Student: The target is the molybdopterin synthase sulfur carrier subunit from an unclassified alphaproteobacterium: MNITIQFYGAFRKLGSSQRITCESPSSIAQIKSVLSSILGEGHKALIKDSVMANDTDILPNDYILMKDCTLSILPPVCGG

The starting binder is a nanobody: EVQLVESGGGLVQAGGSLRLSCVASGITDSIEDMAWYRQPPGNERDWVATILGLKTFYADSVKGRFTVSRDNAKNTLYLQMNSLEPEDTATYYCWDLDHMIWGQGTLVTVSS

Modelled complex:
């Protein structure tokens, strides 16, 4: 399946979006792992702690994706 | 250095409305991606609303009552709060996702 990840917040410095290809099904955690491989080791911590959302909801790391979709990635919230 | 200052909090009766503002200063770029959080007395900071470019997201507890918006010319984030309930009583904070900083907070008290 093809996933488009739109970059927001601090991620905007890395581009506007990133398209990835992954197996169906995949978890948000697996999507983050693929993105880390693409963007490189310097961004692994930021991606690990990031927040993923669809058009309506914040998605936890164990959320399962089964079809092509567009996600938004946001930097982590400090001090919460 | 970027700083965020919230304003517009106060005492309001249940069913009333308030509009909160968060002004960003010291920016070398635009504020694009911002959020509102709130901390009820004696509780943890809870997510309220987020604006990402043109997209908006809301916590279920505020959907239909609160509206987040942004004025880029003024570097200002707004939260329009309608149909306020006593459960909305909290200190409201803005969060800048681009610079990963918090504002100082503004207190909203909703009386029954």
């Amino acid at each position: 399946m093809n996933i488009t990840i739109q970059f927001y917040g601090a991620f905007r410095k890395l581009g506007s979006s990133q398209r990835i290809t992954c197996e169906s099904p995949s978890s948000i955690a697996q999507i983050k792992s693929v993105l880390s491989s693409i963007l490189g080791e310097g961004h692994k911590a930021l991606i690990k702690d990031s927040v993923m959302a669809n058009d309506t909801d914040i998605l936890p790391n164990d959320y399962i994706l089964m079809k092509d979709c567009t996600l938004s990635i946001l930097p982590p919230v400090c001090g919460g | 250095e970027v700083q965020l200052v919230e304003s517009g909090g106060g005492l309001v009766q249940a069913g009333g409305s308030l509009r909160l503002s968060c002004v960003a200063s010291g920016i070398t770029d635009s504020i694009e991606d911002m959020a509102w959080y709130r901390q009820p007395p004696g509780n943890e900071r809870d997510w309220v609303a987020t604006i990402l470019g043109l997209k908006t997201f809301y916590a279920d507890s505020v959907k239909g009552r609160f509206t987040v918006s942004r004025d880029n010319a003024k570097n200002t984030l707004y939260l329009q709060m309608n149909s306020l309930e006593p459960e909305d009583t909290a200190t409201y904070y803005c969060w800048d996702l681009d610079h990963m900083i918090w504002g100082q907070g503004t207190l909203v008290t909703v009386s029954s």

Where do they meet?

Tutor: Along the target's Tyr8 to Lys13, Ala53 to Ile58, and Leu74 through the tail ending at Gly80, plus Gln6 and Ser72. Numbering runs sequentially along each chain, without an antibody scheme. Every structure and outcome here is a computed prediction, with no laboratory measurement behind it.

Student: The binder's Glu32, in CDR1, rests against the target's Arg12. What does Glu32 to Leu do?

Tutor: Predicted binding is essentially unchanged, so the starting design remains the running best. Leucine also touches Arg12, suggesting that the negative charge adds little.

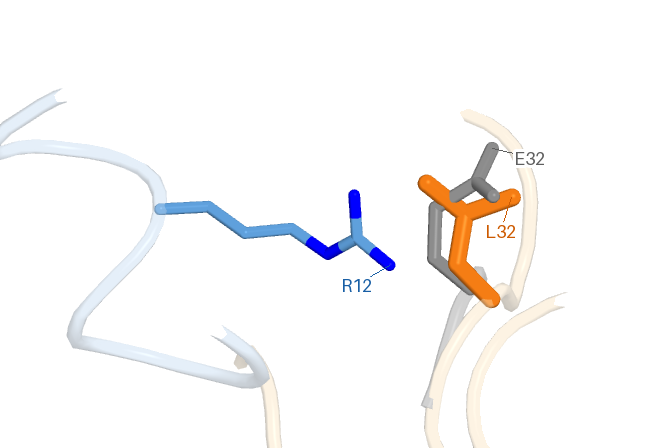
Glu32 to Leu beside the target's Arg12, with the old side chain gray, the new one orange and target residues blue. These views use one predicted model apiece and draw its polar contacts as dashes; the description keeps to bonds found in a majority of the models.

Student: The binder's Asp33 touches the target's Tyr8 and Gly9, hydrogen-bonds to the Gly9 backbone and forms a salt bridge with Arg12. What about Asp33 to Ile?

Tutor: That is predicted to weaken binding greatly. No reliable complex emerges, probably because a hydrocarbon side chain can make neither polar interaction.

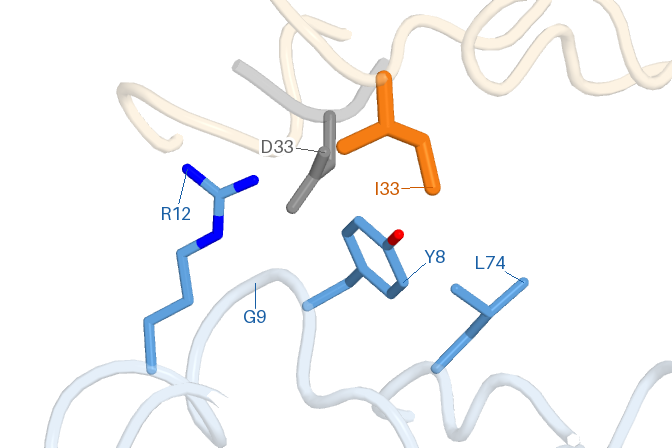
Asp33 to Ile near the target's Tyr8, Gly9 and Arg12.

Student: And Asp33 to Leu, with the same partners?

Tutor: It too is predicted to diminish binding sharply, leaving the placement uncertain. Leucine resembles aspartate in shape, so the missing carboxylate is the likely cause.

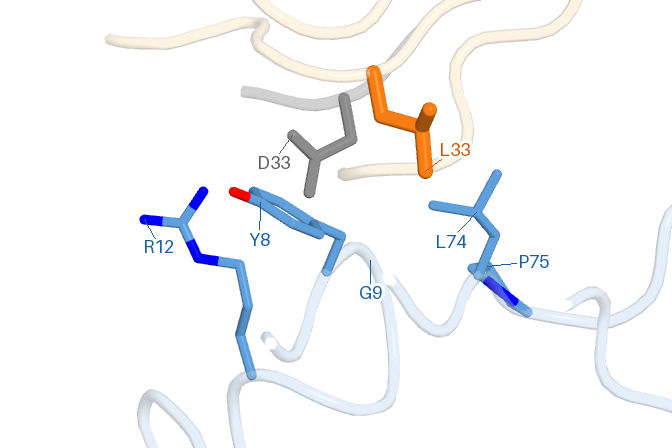
Asp33 to Leu near the target's Gly9 and Arg12.

Student: In CDR2, Leu52 contacts the target's Tyr8 and Leu74, Gly53 grazes its Tyr8 and Arg12, and Phe57 lies against its Asp55 and Thr56. What if one round combines Leu52 to Met, Gly53 to Ile and Phe57 to Asn?

Tutor: Together they are predicted to weaken binding greatly. There is no dependable structure to inspect, and this round cannot single out a culprit.

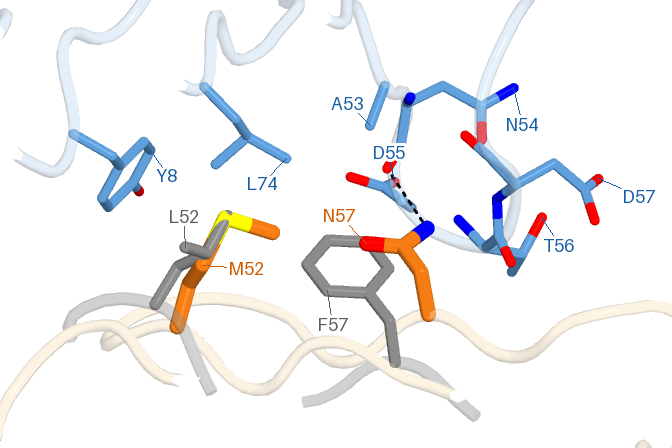
Leu52 to Met and Phe57 to Asn, with the target's Tyr8, Asp55, Thr56 and Leu74.

Student: In CDR3, Leu97 sits against the target's Leu74 and Pro75 and shares a backbone-to-backbone hydrogen bond with its Ala10. How does Leu97 to Val fare?

Tutor: It is predicted to diminish binding severely, and the model finds no convincing arrangement. Valine's shorter reach or its branch beside the backbone may be responsible.

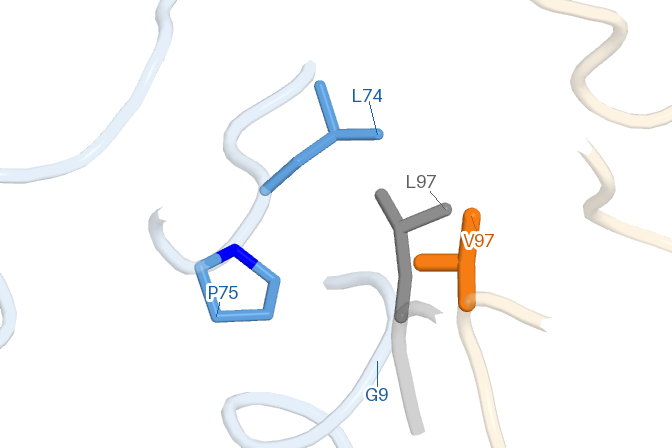
Leu97 to Val near the target's Leu74 and Pro75.

Student: What about Leu52 to Trp, against the target's Tyr8 and Leu74?

Tutor: Predicted binding stays about level, and the running best stands. Tryptophan keeps both partners, reaches the target's Ala53 and Ser72, and hydrogen-bonds to Ser72. However, the binder's Lys55 loses its bond to the target's Gln6, and its Trp95 leaves the target's tail. Gains and losses may cancel.

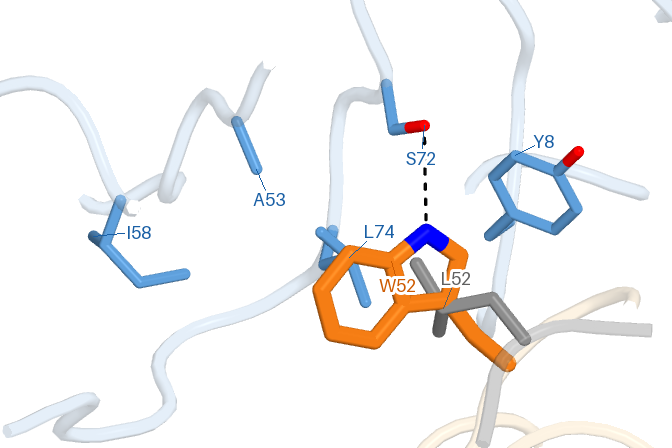
Leu52 to Trp among the target's Tyr8, Ala53, Ser72 and Leu74.

Student: And Leu52 to Ile, at that same spot?

Tutor: This is predicted to boost binding, and it becomes the running best. Isoleucine touches the same Tyr8 and Leu74, so the contacts don't explain the gain; its shape may simply fit better.

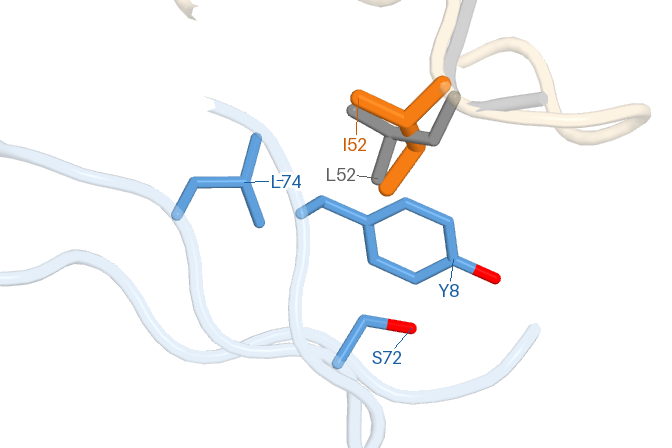
Leu52 to Ile beside the target's Tyr8 and Leu74.

Student: The binder's Phe57 now covers the target's Ala53, Asp55, Thr56 and Asp57. What does Phe57 to Asn do alone?

Tutor: It is predicted to weaken binding drastically, with no trustworthy placement. This loop, though polar, seems to need a broad ring across it. The mutation could also account for the earlier triple's result, without clearing the other two.

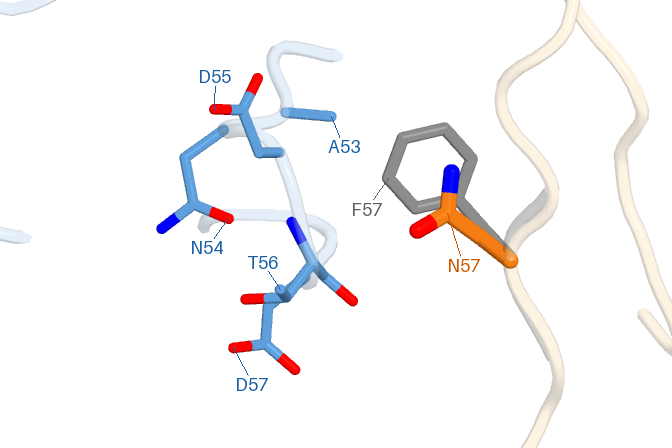
Phe57 to Asn, overlaid on the earlier design's pose, by the target's Ala53 to Asp57.

Student: What about Leu97 to Ile, where leucine meets the target's Ala10, Leu74 and Pro75?

Tutor: The mutation is predicted to diminish binding greatly, and the complex is again uncertain. Isoleucine matches leucine in size but branches beside the backbone like valine, so that branching looks like the problem.

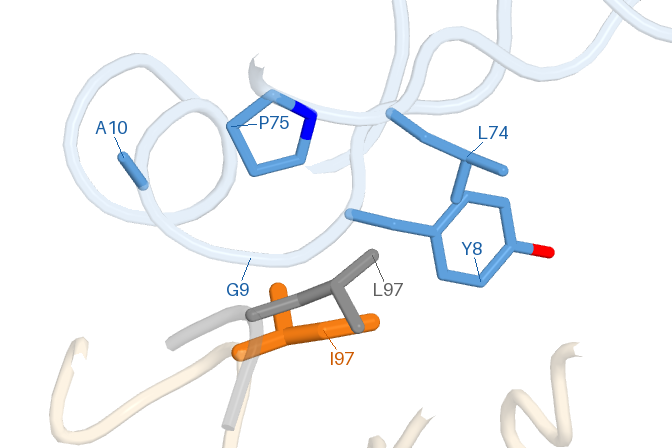
Leu97 to Ile near the target's Ala10, Leu74 and Pro75.

Student: The binder's Asp98 touches only the target's Gly9. What happens with Asp98 to Tyr?

Tutor: It is predicted to strengthen binding and joins Ile52 in the running best. Tyrosine keeps Gly9 and extends to the target's Arg12 and Lys13. Aromatic rings can lie favorably along such long, positive side chains, which may explain the gain.

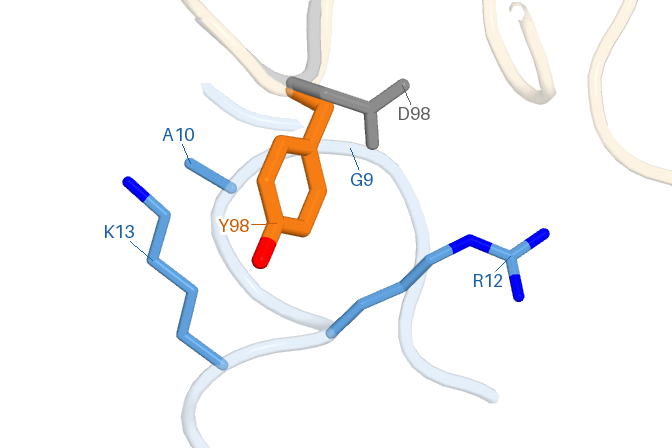
Asp98 to Tyr with the target's Gly9, Arg12 and Lys13.

Student: Glu32 now just brushes the target's Arg12, Leu97 still meets its Ala10, Leu74 and Pro75, and the binder's His99 has no lasting contact. What about Glu32 to Leu, Leu97 to Tyr and His99 to Arg together?

Tutor: The trio is predicted to boost binding, and all three carry forward. Tyr97 keeps leucine's contacts, neither Leu32 nor Arg99 steadily touches the target, and the binder's Ile31 now meets the target's Arg12. No single mutation can take the credit.

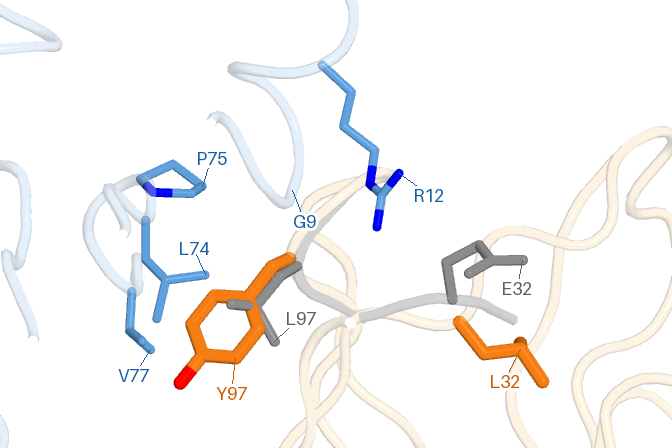
Leu97 to Tyr and Glu32 to Leu, with the target's Arg12, Leu74 and Pro75.

Student: How about Phe57 to His, over the target's Ala53 and Asp55 to Asp57?

Tutor: That is predicted to weaken binding, so phenylalanine stays. Histidine retains those partners and adds a hydrogen bond to the backbone of the target's Asn54. Apparently that does not compensate for a smaller, more polar ring.

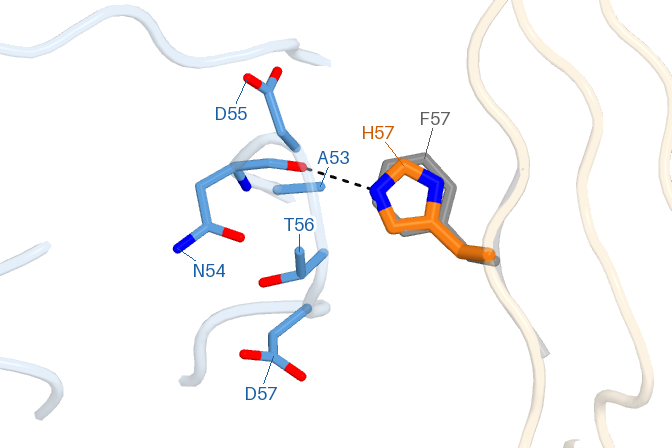
Phe57 to His along the target's Ala53 to Asp57.

Student: Asp33 still engages the target's Tyr8, Gly9 and Arg12. What does Asp33 to Val do?

Tutor: It is predicted to diminish binding sharply. Valine touches the target's Tyr8 and Leu74, but the hydrogen bond and salt bridge vanish, and the binder's Lys55 loses its bonds to the target's Gln6 and Ser72. The carboxylate probably helps position the whole interface.

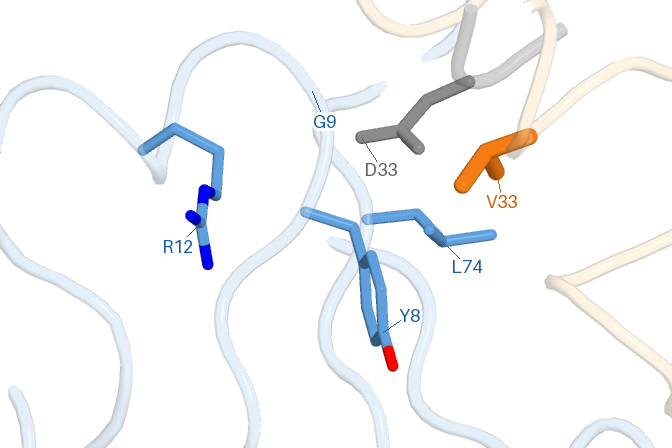
Asp33 to Val near the target's Tyr8, Gly9, Arg12 and Leu74.

Student: Tyr97 bonds to the target's Ala10 and leans on its Leu74 and Pro75. What about Tyr97 to Lys?

Tutor: The change is predicted to weaken binding severely, with no credible docking. A charge is probably costly against this nonpolar patch.

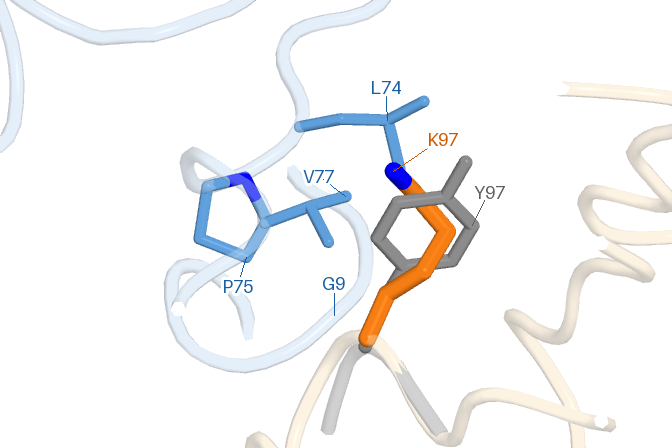
Tyr97 to Lys, overlaid on the earlier design's pose, near the target's Leu74 and Pro75.

Student: And Ile52 to Trp, where isoleucine contacts the target's Tyr8 and Leu74?

Tutor: It is predicted to diminish binding, so isoleucine stays. Tryptophan again adds the target's Ala53 and a hydrogen bond to Ser72, but the binder's Lys55 loses the target's Gln6, and its Phe57 loses Ala53. The bulk may displace neighbors. This fits the earlier tie with leucine, which isoleucine surpassed.

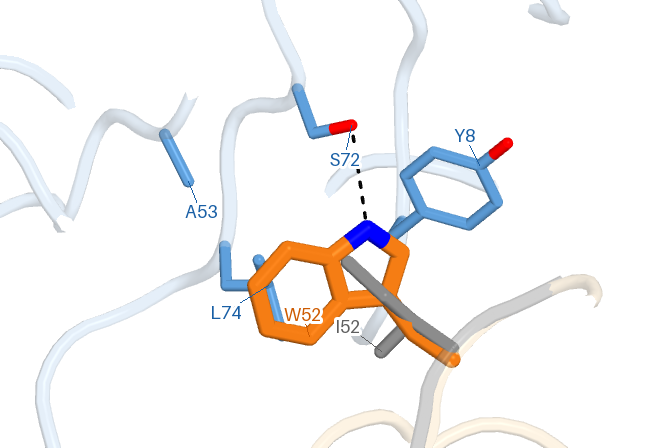
Ile52 to Trp among the target's Tyr8, Ala53, Ser72 and Leu74.

Student: What about Tyr97 to Phe, beside the target's Ala10, Leu74 and Pro75?

Tutor: Predicted binding hardly moves, and the running best keeps tyrosine. Phenylalanine preserves those contacts and adds the target's Val77, so the hydroxyl appears dispensable.

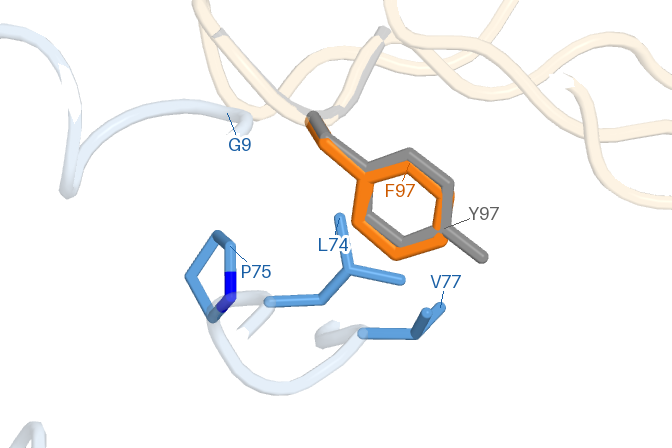
Tyr97 to Phe with the target's Leu74, Pro75 and Val77.

Student: In CDR3, Trp95 lies against the target's Val77 and Cys78. What does Trp95 to Val do?

Tutor: It is predicted to weaken binding greatly. Valine reaches only Val77, while the binder's Tyr37 loses that residue and its Met100 loses the target's Pro75. The large ring likely supports the target's tail.

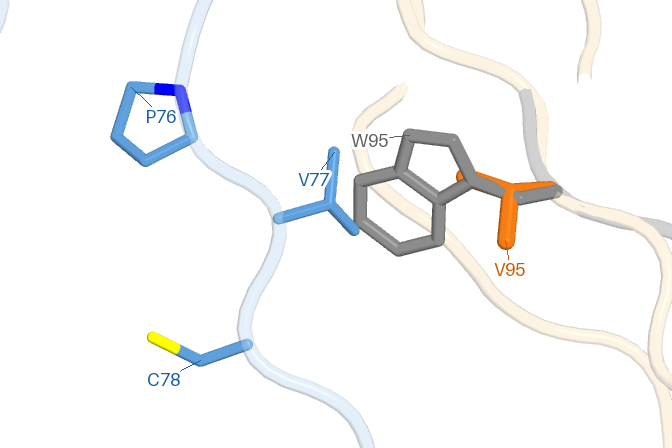
Trp95 to Val beside the target's Val77 and Cys78.

Student: And Tyr97 to Asp, facing the target's Ala10, Leu74 and Pro75?

Tutor: That is predicted to diminish binding greatly. The backbone bond and Pro75 contact survive, but Leu74 is lost. A short, charged side chain seems poorly suited to covering this patch.

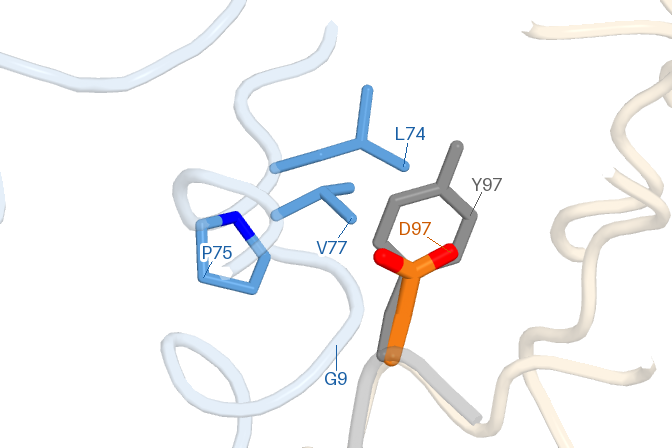
Tyr97 to Asp near the target's Leu74 and Pro75.

Student: Which design comes out best overall?

Tutor: The one carrying Leu32, Ile52, Tyr97, Tyr98 and Arg99. It is predicted to bind far more strongly than the start, with a confidently modelled interface. Its sequence is: EVQLVESGGGLVQAGGSLRLSCVASGITDSILDMAWYRQPPGNERDWVATIIGLKTFYADSVKGRFTVSRDNAKNTLYLQMNSLEPEDTATYYCWDYYRMIWGQGTLVTVSS

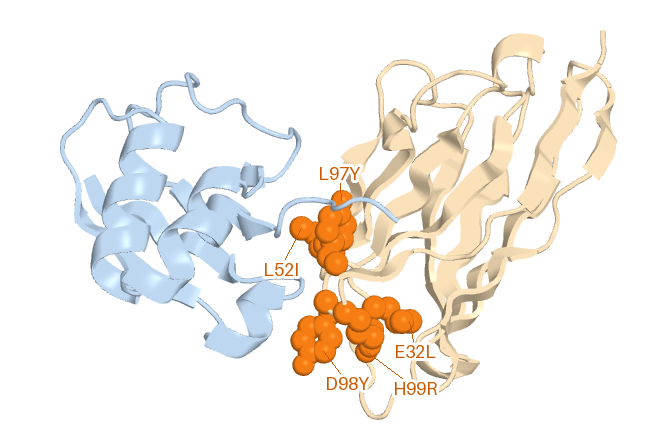
The final complex, with the target pale blue, the binder pale orange and side chains that differ from the start as orange spheres.

Student: What does this target want from a binder?

Tutor: The predictions favor Asp33 bonding to the target's Gly9 and Arg12, Ile52 against its Tyr8 and Leu74, and Phe57 across its loop around Asp55. In CDR3, they favor Trp95 against the target's tail, tyrosine or phenylalanine at 97 over its Leu74 and Pro75, and Tyr98 reaching its Arg12 and Lys13. The binder's Tyr37, Trp47 and Trp102 also make contact but are untested.

They disfavor nonpolar replacements at binder position 33, tryptophan in place of Ile52, smaller polar residues at 57, valine at 95, and charge or branching beside the backbone at 97. An extra hydrogen bond alone does not ensure stronger predicted binding.